# Mutating a minibinder against an archaeal ACT domain-containing protein

Target, an ACT domain-containing protein from a Thermoprotei archaeon (possibly a single domain of it): MALIRFSENVQKREELLENKIKDVLANTVISVQTDLVVLTVRKEALLGKFEALLKTIESARFFQLSQGTRTFTLVIARENYEDIISIIGRDSIIDIIDHQTAIILISPHEIIETPGIIAYITSILSSQGINMTQIISCYEDTILILNRYEALKAYQILEELILKMREKK

Starting design, a helical minibinder of 85 residues: GLRKEFKRMLFSDSAEFLRYVFRNPKAFADFVEELAKLGLKDVLYWMLIVLYTAKNQYKNSRRYAASAQRFIEFVEERLEEAKRQ

Predicted complex (target, then binder):
């Protein structure tokens, strides 16, 4: 009897969490930014260069900067590539991943307090064999960085998922 | 306190930083004033990078974009003060 009741309580919590995830996704819209480049640089490469970098960023159509333990990862628009390389120095760049697309999931505020959203999304994409270059959480947005061909597949899967979640019942 | 949390978040998690700024605008203003008085220009530039990134992400949300713009303007004014040192 106690084991059965424990099992029922676990199922109930899982169902409630799933419903919250579905509600968030039903109210999510997709924005896409194509023709991006991912740069990985050593942190010391940016020392004293933030002012010049800021000038490029102010008018950029897309820019994301992620901090690792010893590196920065920049996701930039291709048209800004040469300016940014000139600022940073080609020799300071560890890695360049071209032909990237950002799929931006613009979600309602509730996503901030809904655990499992990213895991749910990545599980679905992974089950379809889709590989992601980077995942960035920026406030209410979830940003998926993918190769342009993976992004095409991912967009279709995510759009269909959102539309399905909008079907009440 | 909040100043210590702002410093930690600014360099470790820009999404968390933005949430604290929106919830604590007065404490943020005090933090920026302190940075400017200390002449810490590189920290102010980094802060502007974070705020401009947020503005670009929220440009379709008029409320958040306007708030980010006001924070940017405040930081830029204090940065000009720091440059004169």
């Amino acid at each position: 009897m106690a084991l059965i009741r424990f099992s029922e309580n676990v199922q109930k919590r899982e169902e409630l969490l799933e419903n919250k995830i579905k509600d968030v996704l039903a109210n999510t819209v997709i924005s896409v930014q194509t023709d991006l480049v991912v740069l990985t640089v050593r942190k010391e490469a940016l020392l004293g260069k933030f002012e010049a970098l800021l000038k490029t960023i102010e008018s950029a159509r897309f820019f994301q900067l992620s901090q690792g333990t010893r590196t920065f990862t920049l996701v930039i628009a291709r048209e800004n590539y040469e300016d940014i390389i000139s600022i940073i120095g080609r020799d300071s760049i560890i890695d360049i991943i071209d032909h990237q697309t950002a799929i931006i999931l613009i979600s309602p505020h509730e996503i901030i307090e809904t655990p499992g959203i990213i895991a749910y999304i990545t599980s679905i994409l992974s089950s379809q064999g889709i590989n992601m270059t980077q995942i960035i959480s920026c406030y209410e947005d979830t940003i998926l960085i993918l190769n342009r061909y993976e992004a095409l597949k991912a967009y279709q899967i995510l759009e269909e998922l959102i539309l399905k979640m909008r079907e009440k019942k | 306190g909040l100043r210590k949390e702002f410093k930690r978040m600014l360099f470790s998690d820009s999404a968390e930083f933005l949430r604290y700024v929106f919830r604590n605008p007065k404490a943020f203003a005090d933090f920026v004033e302190e940075l400017a008085k200390l002449g810490l220009k590189d920290v102010l530039y980094w802060m502007l990078i974070v705020l401009y990134t947020a503005k670009n992400q929220y440009k379709n949300s008029r409320r958040y974009a306007a708030s980010a713009q006001r924070f940017i303007e405040f930081v830029e004014e204090r940065l000009e003060e720091a440059k004169r040192q």

The target site combines helix residues Phe50, Leu54 and Ile57 with strand residues Phe63, Leu65 and Phe72 in a hydrophobic patch. Its polar groups include Glu51, Glu58, Gln64 and Gln67, and it extends to the segment from Cys138 to Asp141.

The starting binder covers the patch with Tyr45, Trp46, Leu48, Ile49 and Tyr52, all on helix 4, while its Tyr58 and Tyr64 rest against target Tyr139. All structures and binding effects here are computed, and none is measured in a laboratory.

## S12E and L48W

Applied to the starting design, S12E with L48W is predicted to disfavor binding. Beforehand, binder Ser12 in helix 1 only grazes target Gln67, and binder Leu48 lies against target Leu54. The variant cannot be placed reliably on the target, so its contacts are unknown. Tryptophan may be too bulky here, but its effect cannot be separated from that of the added charge. The starting sequence remains the working design.

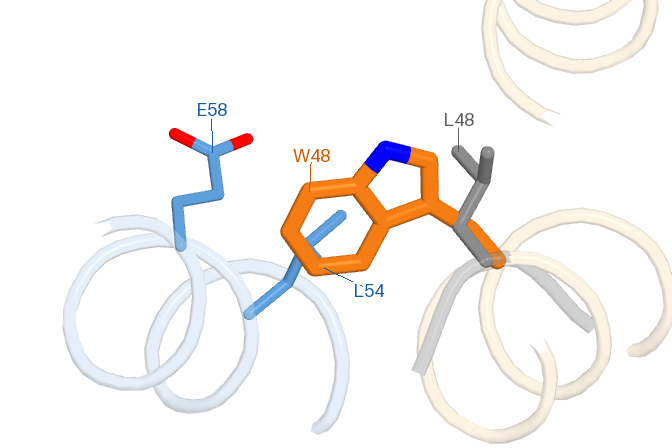
L48W overlaid on the earlier pose, with the old side chain gray, the new one orange, and target Leu54 and Glu58 blue. Throughout, dashed lines are the polar contacts of just the one model drawn; the text counts only contacts that most of the models share.

## N56H

Relative to the working design, N56H is predicted to bind better. Binder Asn56 in helix 4 hydrogen-bonds to the backbone of target Ala60, whereas histidine packs against target Phe62 and Phe63. Its flat ring plausibly suits these aromatic neighbors better than a small amide does. Binder Tyr52 and Asn60 also pick up target Ile57 and Ile106, respectively, although binder Phe11 loses its backbone hydrogen bond to target Gln67. N56H is carried forward.

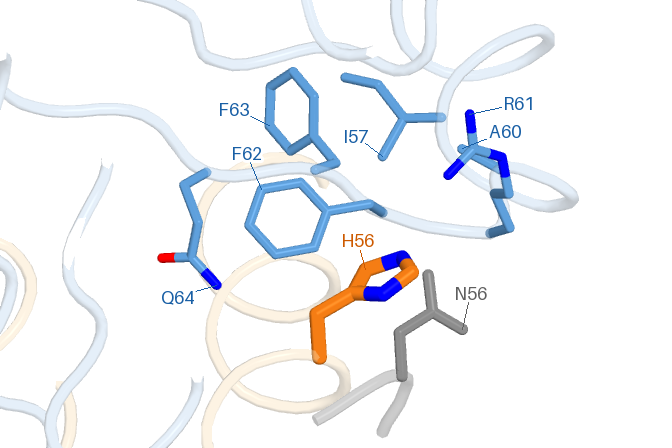
N56H beside target Ile57, Ala60, Phe62 and Phe63.

## S14N, L48Y, H56N and S61P

In the predictions, the variant with S14N, L48Y, H56N and S61P underperforms the working design by a wide margin and is dropped. No dependable pose emerges. The mutations remove the histidine lying against target Phe62 and Phe63, enlarge the side chain on target Leu54, and replace serines that skim target Gln67 and Glu140. Undoing N56H probably contributes, but the size of the loss cannot be assigned to any single mutation.

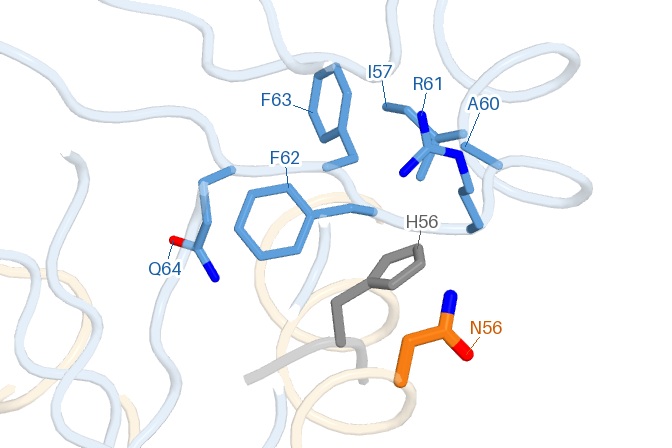
H56N beside target Ile57, Ala60, Phe62 and Phe63.

## D13V, L48F, Q57S and Y64S

Together, D13V, L48F, Q57S and Y64S are a large predicted loss for binding, and none is kept. In the working design, binder Gln57 hydrogen-bonds to target Gln64 and touches Cys138, while binder Tyr64 packs and hydrogen-bonds with target Tyr139. Binder Asp13 only brushes target Gln67. Serines may be too short to preserve those bonds, and phenylalanine may crowd target Leu54, but the variant's placement is too uncertain to tell.

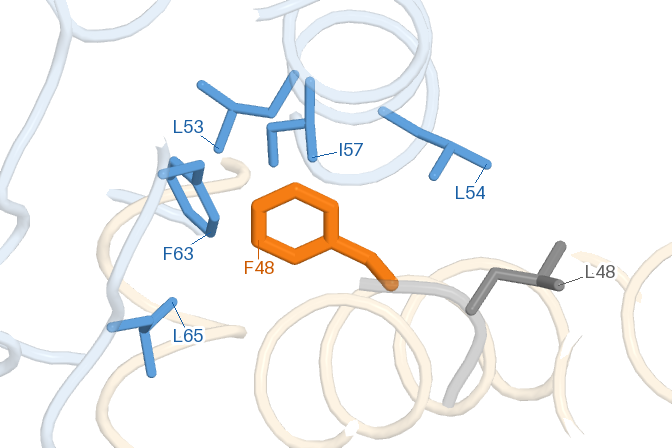
L48F overlaid on the earlier pose, with target Leu54, Ile57 and Phe63.

## F11W

The F11W variant's engagement with the target is predicted to intensify. Binder Phe11 in helix 1 has only a glancing contact with target Gln67, whereas tryptophan reaches target Lys43, Leu47, Phe50 and Phe72. The larger ring appears to cover hydrophobic surface that phenylalanine leaves unused. Binder Thr53 also gains contact with target Leu65, and F11W joins the working design.

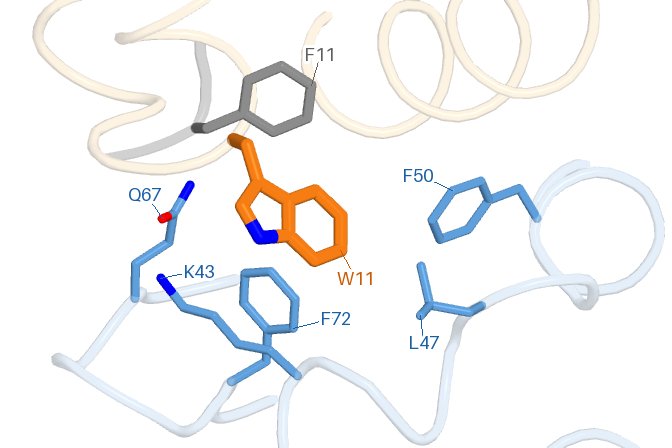
F11W among target Lys43, Leu47, Phe50, Gln67 and Phe72.

## I49V

Applied to the working design, I49V disfavors binding in the prediction and is set aside. Binder Ile49 sits against target Phe50, Leu54, Ile57 and Phe63. Valine, one carbon smaller, keeps these contacts except for Phe63, and binder Trp11 loses touch with target Lys43. Looser packing in this setting may outweigh the new hydrogen bonds from binder His56 and Lys59 to the target backbone.

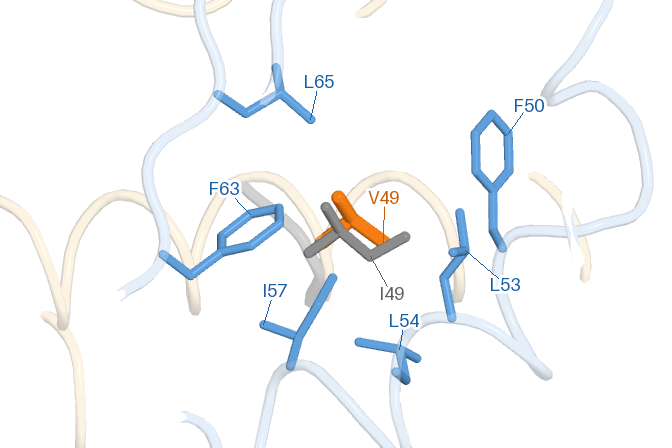
I49V facing target Phe50, Leu54, Ile57 and Phe63.

## D42E

Relative to the working design, D42E is expected to bind worse, so aspartate stays. Binder Asp42 in helix 4 hardly reaches target Phe50. Glutamate carries the same charge farther out but only skims target Gly48, Lys49 and Phe50, while binder Tyr58 gains packing with target Cys138. These contacts do not explain the loss.

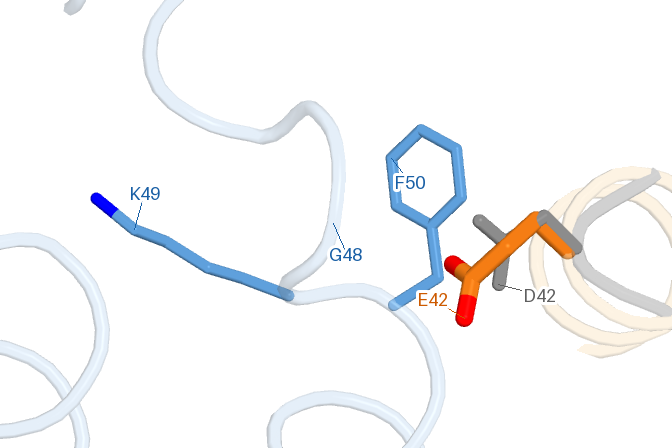
D42E near target Gly48, Lys49 and Phe50.

## S14M and A15N

With S14M and A15N, the variant outperforms the working design in computed binding. Binder Ser14 in helix 2 lightly touches target Leu65 and Gln67. Methionine packs against both and makes a backbone hydrogen bond with Gln67, and binder Trp11 gains such a bond too. Position 15 has no stable target contact before or after. The long nonpolar methionine is therefore the likelier contributor, though it is not tested alone. Both mutations are kept.

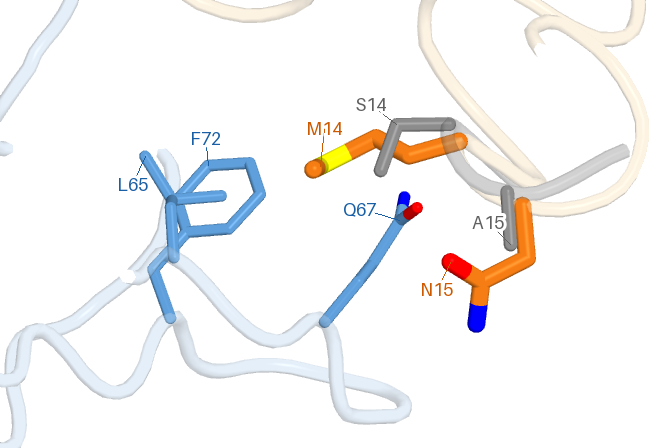
S14M and A15N with target Leu65, Gln67 and Phe72.

## S61Q

S61Q is roughly binding-neutral in the prediction and is not adopted. Ser61, in a binder loop, grazes target Glu140, while glutamine reaches far enough to lie against target Tyr139 and hydrogen-bond to Asp141. The cost of ordering a flexible polar side chain and stripping away its water may cancel the benefit.

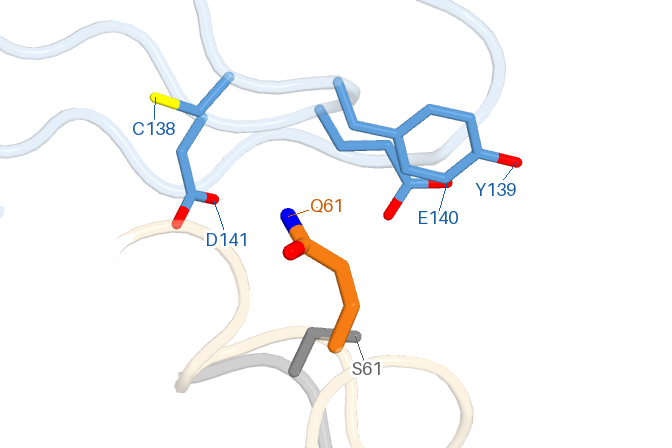
S61Q beside target Cys138, Tyr139, Glu140 and Asp141.

## I49N

The I49N variant's predicted engagement with the target fades sharply. Binder Ile49 nestles against target Phe50, Leu54 and Ile57, and with asparagine no reliable bound arrangement is found. The likely cause is a polar amide placed among side chains that cannot satisfy its hydrogen bonds. The working design keeps isoleucine.

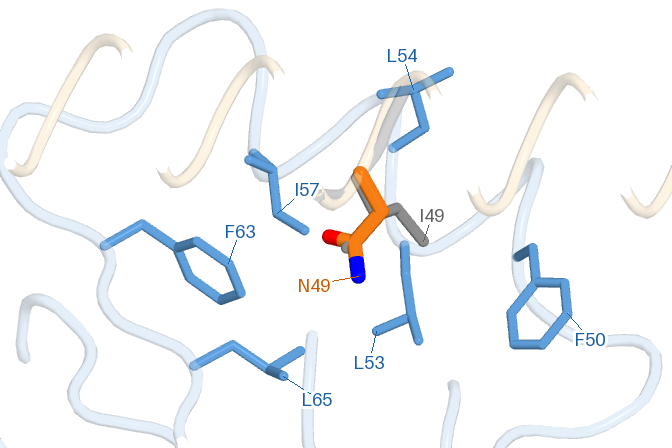
I49N overlaid on the earlier pose, with target Phe50, Leu54 and Ile57.

## W46F, I49V, Y52Q and S61Q

Applied together to the working design, W46F, I49V, Y52Q and S61Q are predicted to favor binding, and all are carried forward. Binder Phe46 retains tryptophan's contacts with target Phe50 and Phe72 but gives up Leu65. Binder Val49 meets target Phe50, Leu54 and Ile57, as isoleucine does. Binder Gln52 keeps tyrosine's contacts with target Ile57 and Glu58 but leaves Leu54, and binder Gln61 rests on target Glu140 and hydrogen-bonds to Asp141.

Binder Leu10 and Trp11 gain backbone hydrogen bonds with target Gln67 and Lys43, respectively, while binder His56 loses its bond to the backbone of target Ala60. Alone, I49V is unfavorable and S61Q neutral, so either the other mutations supply the gain or the effects depend on one another. A slimmer helix 4 may let helix 1 settle closer to the target.

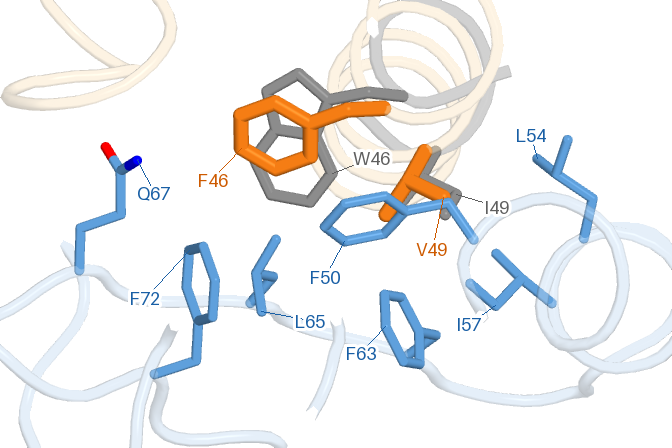
I49V and W46F against target Phe50, Leu54, Ile57, Leu65 and Phe72.

## N60H

Relative to the working design, N60H is expected to bind about the same. Binder loop residue Asn60 touches target Ile106 and hydrogen-bonds to Asp141. Histidine trades that bond for added packing with target Ile104, and binder Lys59 bonds to the backbone of target Arg61. The exchange seems to balance out, and asparagine stays.

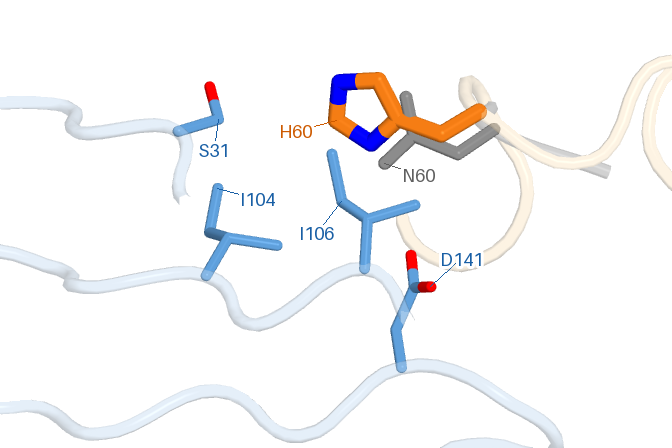
N60H near target Ser31, Ile104, Ile106 and Asp141.

## T53S and V75A

The variant with T53S and V75A underperforms the working design in modelled binding and is dropped. Binder Thr53 in helix 4 lies across target Phe63, Gln64 and Leu65, whereas serine packs only with Phe63 and hydrogen-bonds to the Leu65 backbone. Binder position 75, in helix 5, has no lasting target contact either way.

Other contacts shift in both directions: binder Val49 gains target Phe63, for example, while binder Trp11 loses target Phe50. Removing threonine's methyl group may loosen the interface, though V75A could also act through the binder's own fold.

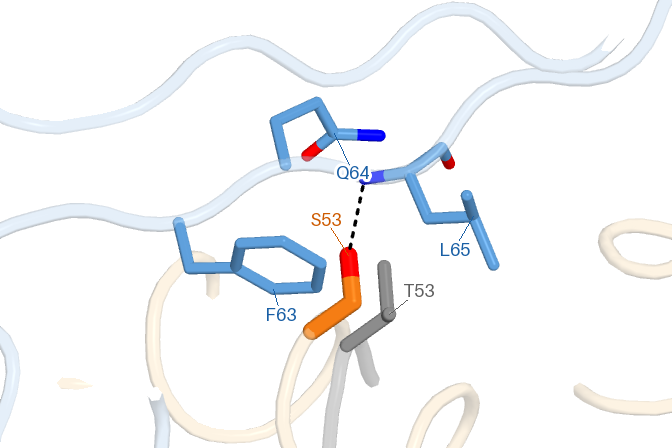
T53S over target Phe63, Gln64 and Leu65.

## D42E in the updated working design

D42E is now predicted to be about binding-neutral and is again left out. Where binder Asp42 only brushes target Gly48 and Phe50, glutamate packs against both and hydrogen-bonds to the target backbone at Gly48 and Lys49. Binder Lys59 bonds to the backbone of target Arg61, but binder Gln52 loses target Ile57. The cost of partly burying a charge may offset the added contacts.

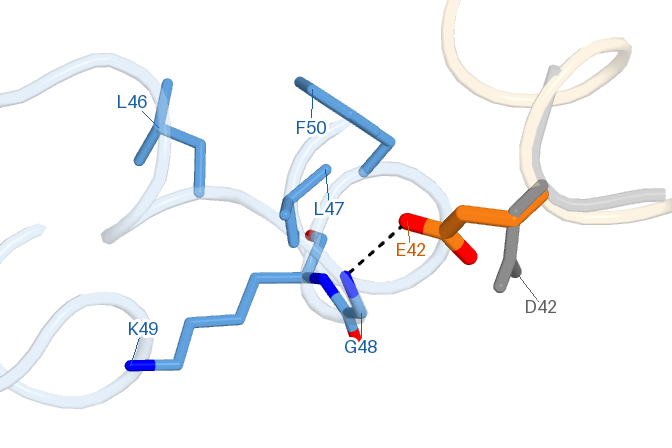
D42E alongside target Leu47, Gly48, Lys49 and Phe50.

## F46V

The F46V variant's engagement with the target is predicted to fall steeply, so phenylalanine stays. Binder Phe46 spans target Phe50 and Phe72, but valine reaches only Phe50. Binder Asp13 and Met14 also lose their backbone hydrogen bonds to target Gln67, and binder Asn60 its bond to target Asp141. Gains at binder Gln57, Tyr58 and Lys59 do not compensate. A ring here appears to fill the patch and help seat the surrounding interface.

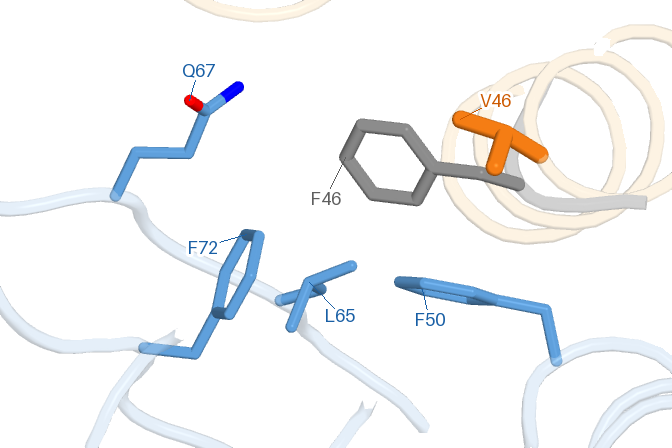
F46V with target Phe50, Leu65, Gln67 and Phe72.

## K59R and E76D

Applied to the working design, K59R with E76D leaves predicted binding about the same, and neither is kept. Binder loop residue Lys59 skims target Gln33 and Arg61, while arginine lies against target Phe62. In helix 5, binder Glu76 sits near the like charge of target Glu58, and the shorter aspartate makes no stable contact. Both changes look helpful, so the contacts do not account for the flat result.

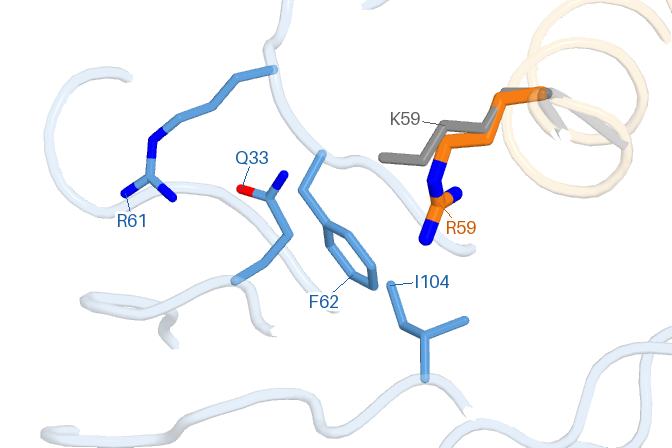
K59R near target Gln33, Arg61, Phe62 and Ile104.

## The final design

The best design overall carries F11W, S14M, A15N, W46F, I49V, Y52Q, N56H and S61Q. It is predicted to bind far better than the starting design, and its interface is modelled with confidence.

Final sequence: GLRKEFKRMLWSDMNEFLRYVFRNPKAFADFVEELAKLGLKDVLYFMLVVLQTAKHQYKNQRRYAASAQRFIEFVEERLEEAKRQ

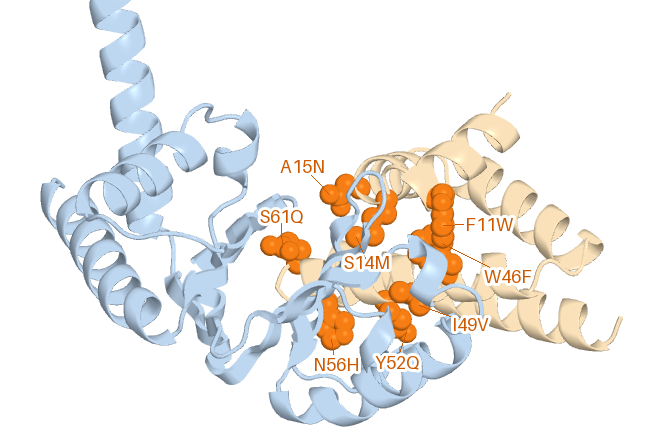
The final complex, with the target pale blue, the binder pale orange and the side chains that differ from the start as orange spheres.

## What this target wants from a binder

The predictions favor aromatic cover for target Phe50 and Phe72, supplied by tryptophan at binder position 11 and a ring such as phenylalanine at 46. They favor a branched hydrophobic side chain at binder position 49, facing target Phe50, Leu54 and Ile57. Isoleucine beats valine there as a single change, although valine is accommodated alongside W46F, Y52Q and S61Q.

Around this center, the predictions favor binder His56 against target Phe62 and Phe63. With less certainty, because the evidence comes from combined mutations, they favor binder Met14 and Thr53 over the target strand from Phe63 to Gln67. The final model also has backbone hydrogen bonds from binder residues 10, 11, 13 and 14 to target Gln67. Binder Gln57, Asn60, Gln61 and Tyr64 provide polar partners for target Gln64, Tyr139 and Asp141.

The predictions argue most clearly against a polar residue like asparagine at binder position 49 and a small one like valine at 46. Aromatic replacements for binder Leu48 are suspect, since every variant carrying one fares worse, though always with other mutations present. Extra peripheral contacts from binder positions 42, 59, 60 and 61 are not enough to raise predicted binding.